Designing a minibinder against an RNA 2',3'-cyclic phosphodiesterase

The target is the RNA 2',3'-cyclic phosphodiesterase from Hydrogenothermaceae.

Target sequence: MRKKRLFVGSFINTNKLKEEYSKVKKELGNSIKGKWTPFENLHITYKFLGNTEIDRISSIKDAINKYLDKEVECNFEVKGIGAFPSVYTPKVVFLRVNDKSGVLEDIYYYIQSRLKNLGFEEDKKKFIPHITIKRPKEVDIKEFYKKVKLFENEIFVQINKIEINLIESILSPNGAKYRKI

Starting binder: MDYSGLSAEELKKALEELFKDGPPTYESAMNGYKIADLLKDPKDKRYAYVVADDAYEEYPHRYF

A model of the two together, with the target as the first chain:
Amino acid sequence: MRKKRLFVGSFINTNKLKEEYSKVKKELGNSIKGKWTPFENLHITYKFLGNTEIDRISSIKDAINKYLDKEVECNFEVKGIGAFPSVYTPKVVFLRVNDKSGVLEDIYYYIQSRLKNLGFEEDKKKFIPHITIKRPKEVDIKEFYKKVKLFENEIFVQINKIEINLIESILSPNGAKYRKI
Amino acid sequence: MDYSGLSAEELKKALEELFKDGPPTYESAMNGYKIADLLKDPKDKRYAYVVADDAYEEYPHRYF
Repeated sequence: MRKKRLFVGSFINTNKLKEEYSKVKKELGNSIKGKWTPFENLHITYKFLGNTEIDRISSIKDAINKYLDKEVECNFEVKGIGAFPSVYTPKVVFLRVNDKSGVLEDIYYYIQSRLKNLGFEEDKKKFIPHITIKRPKEVDIKEFYKKVKLFENEIFVQINKIEINLIESILSPNGAKYRKI
Repeated sequence: MDYSGLSAEELKKALEELFKDGPPTYESAMNGYKIADLLKDPKDKRYAYVVADDAYEEYPHRYF
């Protein structure tokens, strides 16, 4: 049976964020080594489904249809730099998301609840919306921490409308390509 | 898991098996990195790292 690597997410690609992302990349510079996430790939993930049989796509779309492929009003800031598991051990470096209206959290819980009925286990941890920008291979911890502090209160963009999509992740040696389903 | 001693083809098959179904785990992501470290062909190695990185990103936001 043919499978696709799927997730539910929102691309975040405004002209304002494009300009701000260029500045972030320049400022972070050599403090973190590795490939930058291409601007066109910047997104927030609500639910990762993994490799999924293609005959399940229709039922997945039906389950989350309330938000799917339509413009949703929201109010969040892309603000500051963070890392998982922490800024002292940055395996994933990201732009922080401050969900002021709570709409992103509402979307997250709705999607979790609906997809649980299709056998996709609920996430047991708190939703932490974020936009990944790099998975560093090498880190100058002292310099990286200074840059994190430099951006601590920096609001890169305010977002008032988003679209939620079912997205295919196509992996290759050159990285990920994303395609709306 | 210990992947030392496996051929390139066995390593690639092991990578495929780790992620054949559903969402990844912390363990599957870490095993993906172990496989990537052992692969010799630059293209295979880059692919394995892309796959493991993708798996690791999905794991951390669930954990923290």

The structures and outcomes here are all computed predictions, and none has been checked by experiment.

1. Is the A55G variant predicted to bind better or worse than the template, the best design so far? Result: Worse. Binder Ala55 sits in helix 3 and only grazes target Arg5, and with glycine the model cannot place the binder reliably. So little contact is at stake that the likelier cause is glycine's flexibility, which tends to destabilize helices.

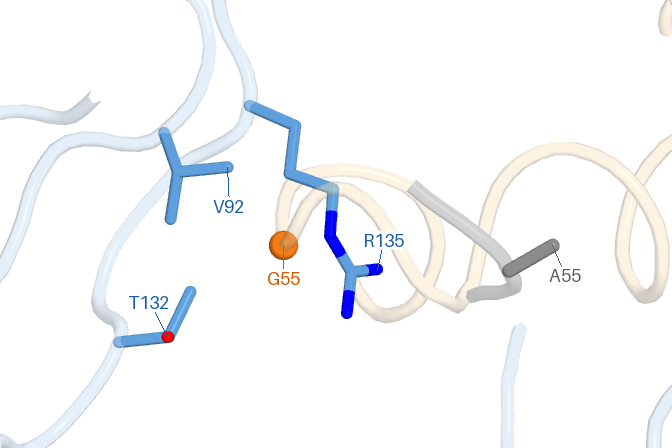
A55G laid onto the template's pose near target Val92, Thr132 and Arg135, with the old side chain gray, the new one orange and target residues blue. Dashes in these pictures mark polar contacts in a single prediction; a bond that most other predictions lack is treated as absent in the text.

2. Might the E58D variant be expected to bind the target more poorly? Result: No, binding should be similar. Glu58, in the binder's helix 3, rests against target Phe48. Aspartate keeps the negative charge on a shorter side chain, which may be enough, though the variant's pose is uncertain. The template stays as it is.

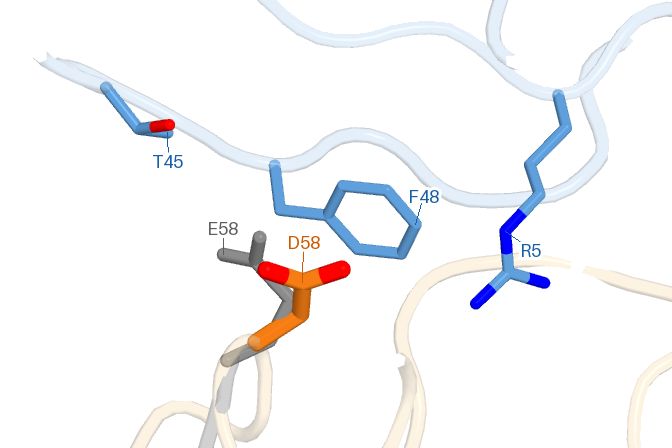
E58D beside target Arg5, Thr45 and Phe48.

3. Would the E57Y variant hurt the binder's grip on the target? Result: Yes, it is predicted to weaken binding. From helix 3, binder Glu57 lies against target Thr132 and Arg135, making a hydrogen bond with the first and a salt bridge with the second. Tyrosine is bulky and uncharged, so it probably cannot fill both roles. No dependable pose emerges, and the glutamate stays.

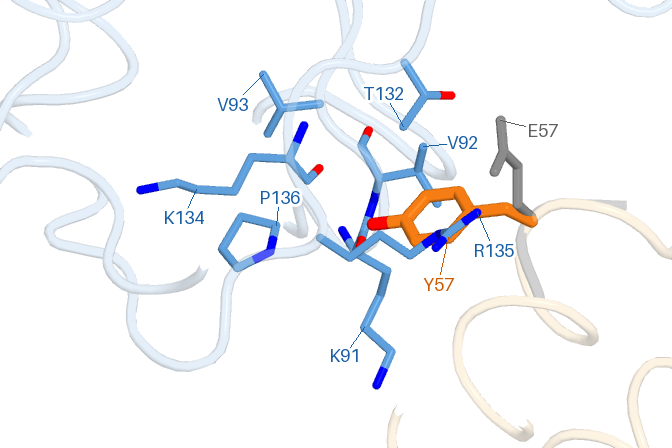
E57Y laid onto the template's pose, among target residues including Val92, Thr132 and Arg135.

4. Is the G22D and F64R variant predicted to bind better or worse than the template? Result: Worse. In the template, binder loop residue Gly22 shares a backbone hydrogen bond with target Asn51, and the terminal Phe64 leans on target Pro85. The variant's placement is unclear. Aspartate may constrain the loop, or arginine may suit the nonpolar proline poorly, but the two effects cannot be separated.

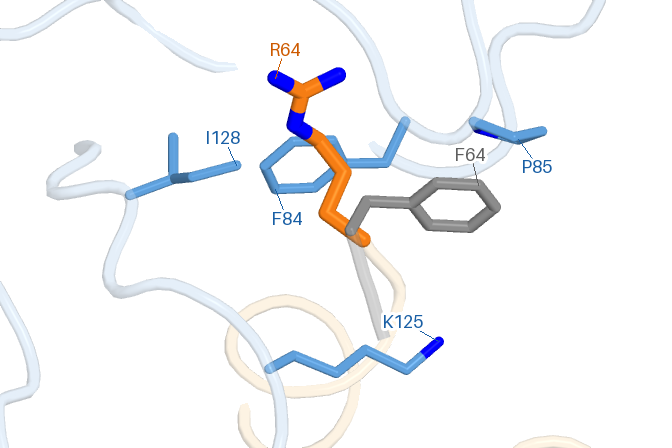
F64R near target Phe84, Pro85 and Lys125.

5. Might the D21N variant be expected to bind more poorly? Result: No, it should bind about as well. Binder Asp21, in a loop, forms a salt bridge with target Lys3 that neutral asparagine cannot make. This hints that the bridge adds little, although the variant has no trustworthy pose to confirm it. The substitution is not kept.

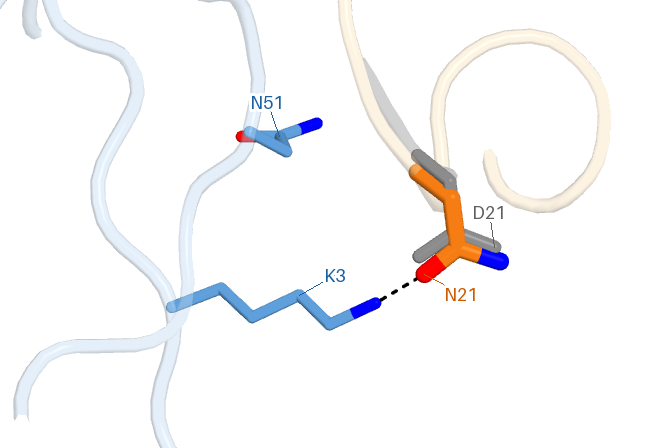
D21N with target Lys3 and Asn51.

6. Would the P60Q and Y63N variant hurt the binder's grip? Result: No, predicted binding improves greatly, and this becomes the template. Both positions are in helix 3. Binder Gln60 meets target Phe84 as the proline did, while Asn63 brushes target Lys124 and Lys125, where tyrosine brushed only Lys125.

The larger changes are elsewhere. Binder Glu58 gains a salt bridge to target Arg5, and binder His61 settles against target Thr45 and Phe48. Meanwhile the binder's loop gives up hydrogen bonds from Lys20 and Gly22 and the contact of Pro24 with target Phe48. Removing proline may let the helix seat better, though this pair alone cannot assign the credit.

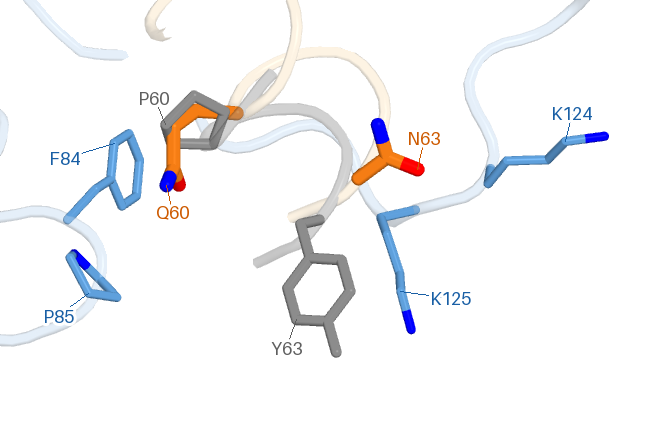
P60Q and Y63N beside target Phe84, Pro85, Lys124 and Lys125.

7. Is the D53N and E58Q variant predicted to bind better or worse than the template? Result: Much worse. On the binder's helix 3, Asp53 pairs with target Lys137 and touches Arg135, while Glu58 pairs with target Arg5 and touches Phe48. The amides keep roughly the same shapes but remove both charges, and the model finds no convincing pose. Lost salt bridges are a plausible cause, with each one's share unknown.

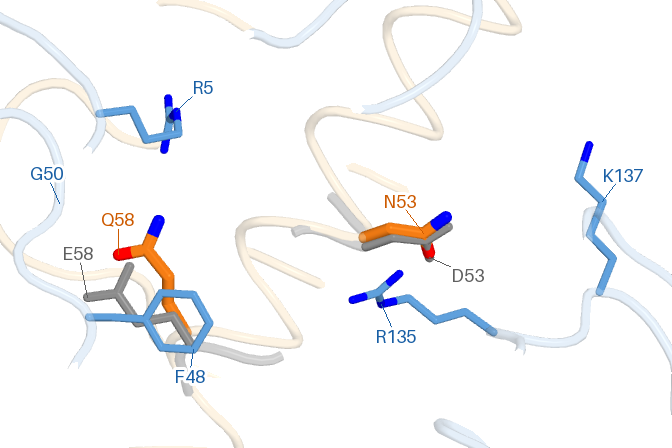
D53N and E58Q with target Arg5, Phe48, Arg135 and Lys137.

8. Might the K20E variant be expected to bind more poorly? Result: No, little change is expected. Binder Lys20 now only skims target Lys3 and Asn51, and glutamate makes no lasting contact. Neighboring Phe19 also loses its backbone hydrogen bond to target Asn51. This part of the binder seems peripheral, and the template is unchanged.

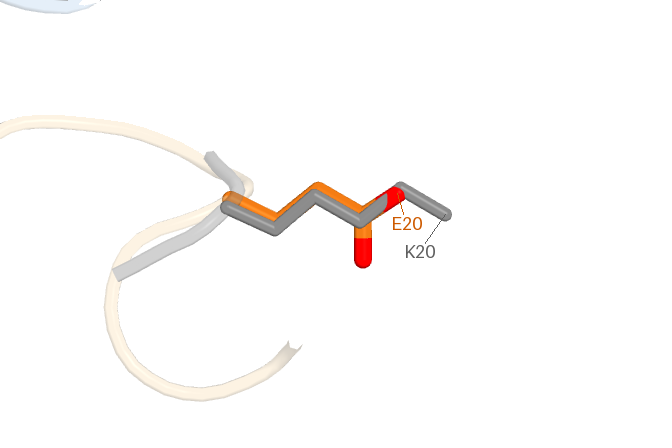
K20E, with no target residue close enough to be drawn.

9. Would the R46L variant hurt the binder's grip? Result: Yes, weaker binding is predicted, so arginine stays. Either side chain reaches from helix 3 to target Pro173. Elsewhere, binder Val51, Gln60 and His61 gain contacts with target Leu171, Val92 and Lys125, respectively. Binder Asp54 stops nestling against target Arg5, and binder Arg62 loses a backbone hydrogen bond to target Lys124. These mixed changes do not clearly explain the decline.

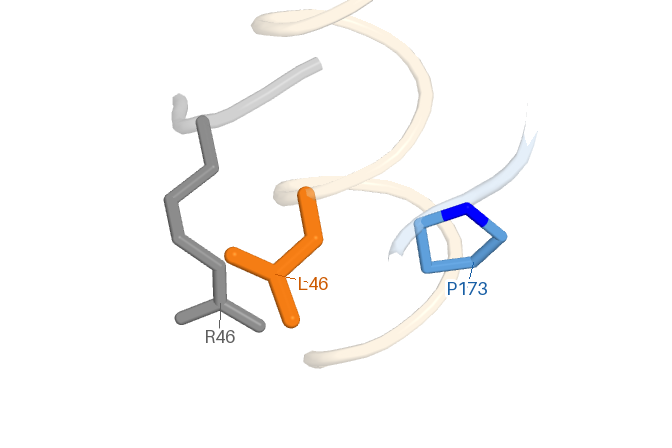
R46L against target Pro173.

10. Is the Y33F and E58N variant predicted to bind better or worse than the template? Result: Far worse, with no reliable pose. Binder Tyr33, in helix 2, has no persistent target contact here, whereas Glu58 holds target Arg5 and Phe48. Suspicion falls on the lost charge at 58, but removing the tyrosine's hydroxyl could also matter within the binder.

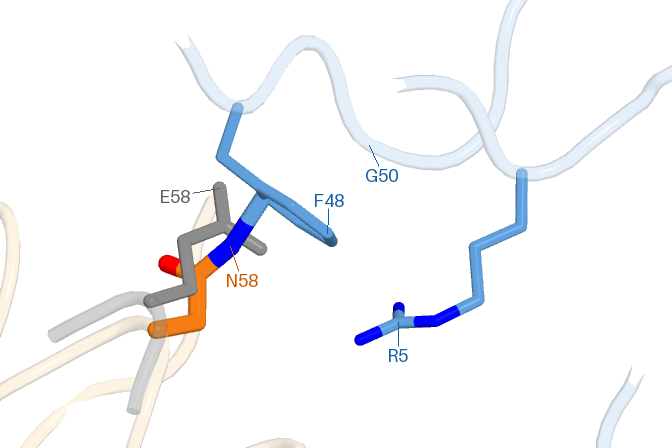
E58N near target Arg5, Phe48 and Gly50.

11. Might the N63Y variant be expected to bind more poorly? Result: No, it should bind better, and it becomes the template. Binder Asn63 has only glancing contact with target Lys124 and Lys125. The restored tyrosine lies against Lys124, probably using its ring to cover the lysine's hydrocarbon stem, though binder Asp54 loses some packing with target Arg5. The design now differs from the start only by P60Q, which identifies that substitution as the source of the gain in variant 6.

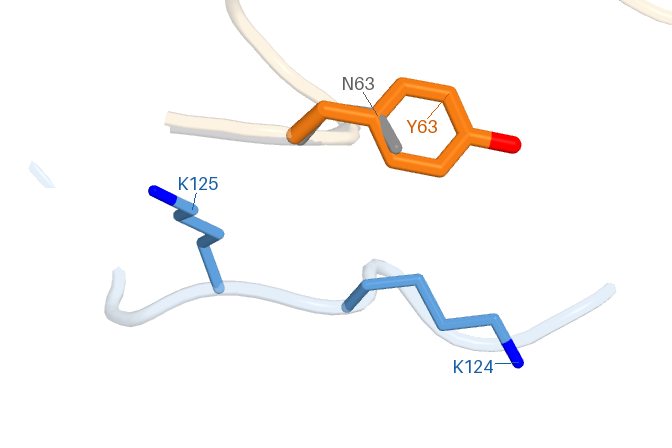
N63Y beside target Lys124 and Lys125.

12. Would the K43R and D53R variant hurt the binder's grip? Result: Yes, predicted binding falls sharply. In helix 3 of the template, Lys43 just reaches target Pro173 and Asp53 rests against target Arg135. The first substitution preserves charge, while the second puts a positive group beside target Arg135 and Lys137. Repulsion is a reasonable guess, but the pose is unresolved and neither change is tested alone.

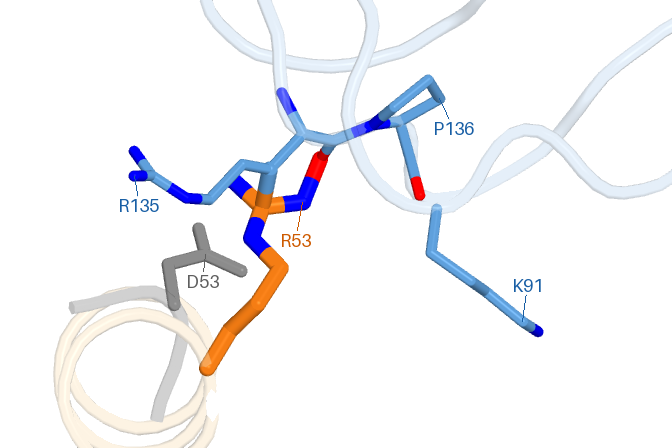
D53R near target Lys91, Arg135 and Pro136.

13. Is the R62E and Y63L variant predicted to bind better or worse than the template? Result: Much worse. Binder Arg62, late in helix 3, hydrogen-bonds to the backbone of target Phe48 despite the like charge of target Lys47 nearby, and its own backbone bonds to target Lys124 and Lys125. Glutamate would bring a negative charge near target Glu121 and Asp123, while leucine removes the ring lying on target Lys124. Either could be costly, and the model offers no firm pose to decide.

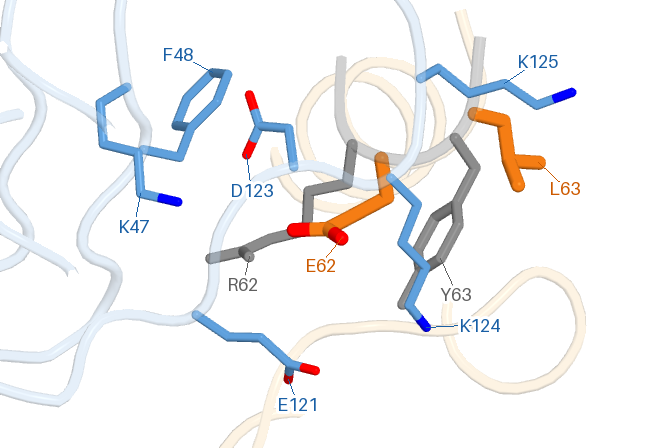
R62E and Y63L among target Lys47, Phe48, Glu121, Asp123, Lys124 and Lys125.

14. Might the E58F and Y63S variant be expected to bind more poorly? Result: Yes, far poorer binding is expected. Phenylalanine cannot replace binder Glu58's salt bridge to target Arg5, and serine is probably too small to cover target Lys124 as Tyr63 does. The binder's position becomes uncertain. This is the third pair to remove the charge at 58, and all three fare badly.

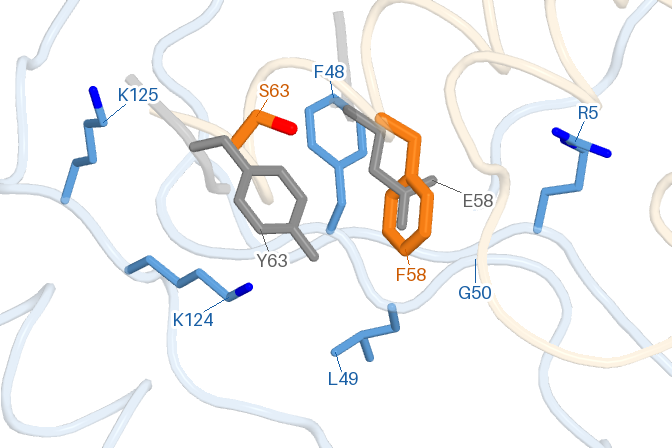
E58F and Y63S with target Arg5, Phe48, Lys124 and Lys125.

15. Would the Q60V and F64L variant hurt the binder's grip? Result: No, a large improvement is predicted, and both substitutions enter the template. The partners are unchanged: binder residue 60 meets target Phe84, and residue 64 meets target Pro85. Valine offers a wholly nonpolar side chain in place of an amide, and leucine may fit the proline more snugly than a flat ring. Either or both could account for the gain.

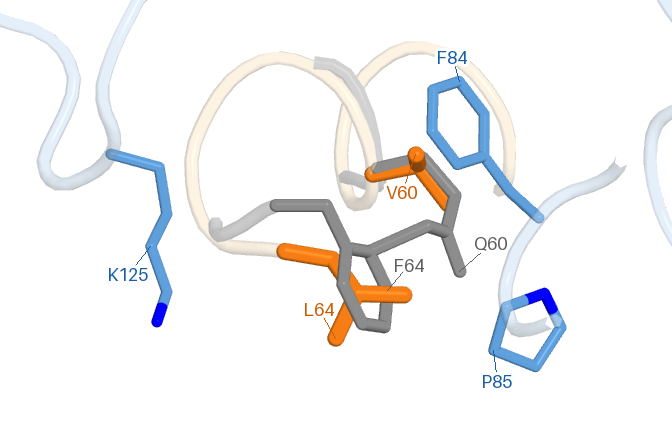
Q60V and F64L beside target Phe84, Pro85 and Lys125.

16. Is the Y49E and R62H variant predicted to bind better or worse than the template? Result: Neither; it is about the same and is not kept. In helix 3, binder Glu49 forms a salt bridge with target Lys137, which tyrosine scarcely reaches. Binder His62 trades arginine's hydrogen bond to the target Phe48 backbone for one to Asp123, lies against Asp123 and Lys124, and keeps the backbone bond to Lys124. Gains and losses may cancel.

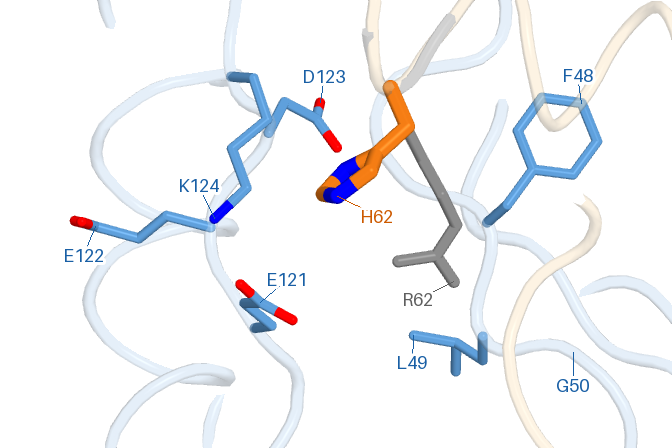
R62H near target Phe48, Glu121, Asp123 and Lys124.

17. Might the V50T variant be expected to bind more poorly? Result: No, binding should be similar. Threonine matches valine's branched shape in helix 3 and keeps its contacts with target Leu171 and Gly175. It adds a hydrogen bond to the backbone of target Ser172, and binder Asp54 regains packing with target Arg5. The new bond may only repay the cost of taking a hydroxyl out of water. Valine stays.

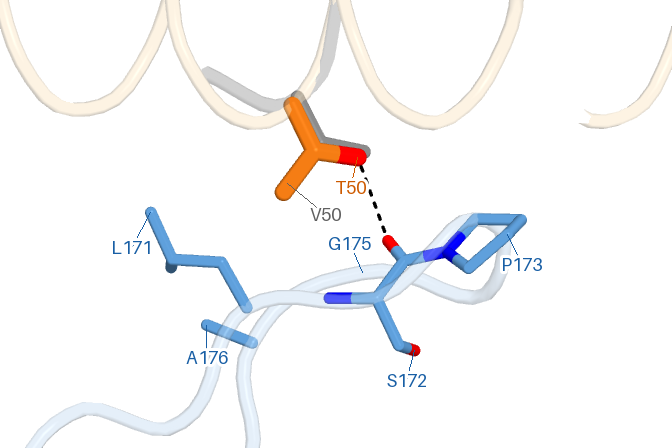
V50T beside target Leu171, Ser172, Pro173 and Gly175.

The best design overall is variant 15, which carries P60V and F64L relative to the start. It is predicted to bind far better than the starting binder, and its interface is modelled with confidence.

Final binder: MDYSGLSAEELKKALEELFKDGPPTYESAMNGYKIADLLKDPKDKRYAYVVADDAYEEYVHRYL

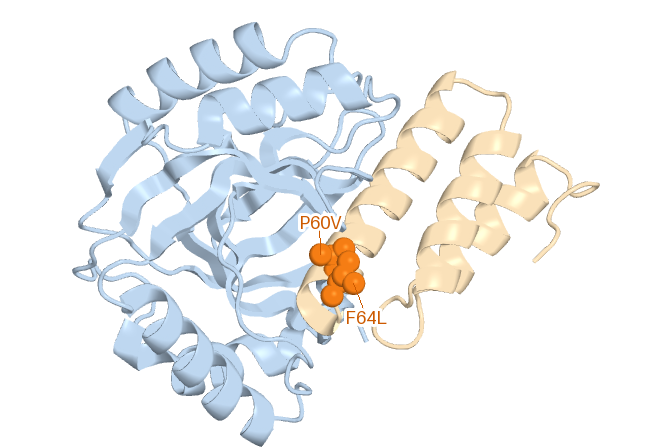
The final complex, with the target pale blue, the binder pale orange and the side chains that differ from the start as orange spheres.

For this target, the predictions favor an interface carried by the binder's helix 3. At its beginning, Lys43, Arg46, Tyr47 and Val50 cover the target's stretch from Leu171 to Gly175. Arginine is preferred to leucine at 46, while a small branched side chain, valine or threonine, serves at 50.

The middle of the helix appears to need acids. Binder Asp53 pairs with target Lys137, Glu57 with target Arg135, and Asp54 and Glu58 with target Arg5. Alongside them, binder Tyr56 lies against target Lys91 and Val92.

At the far end, the predictions favor nonpolar Val60 and Leu64 together against target Phe84 and Pro85, and an aromatic Tyr63 on target Lys124. Binder His61 fits against target Thr45, Tyr46 and Phe48, while Arg62 supplies hydrogen bonds to the target's backbone.

The choices to avoid are proline at 60, glycine at 55 and tyrosine at 57. Removing or reversing the charge at 53 or 58 also looks risky, as does glutamate at 62, although that evidence comes only from paired substitutions.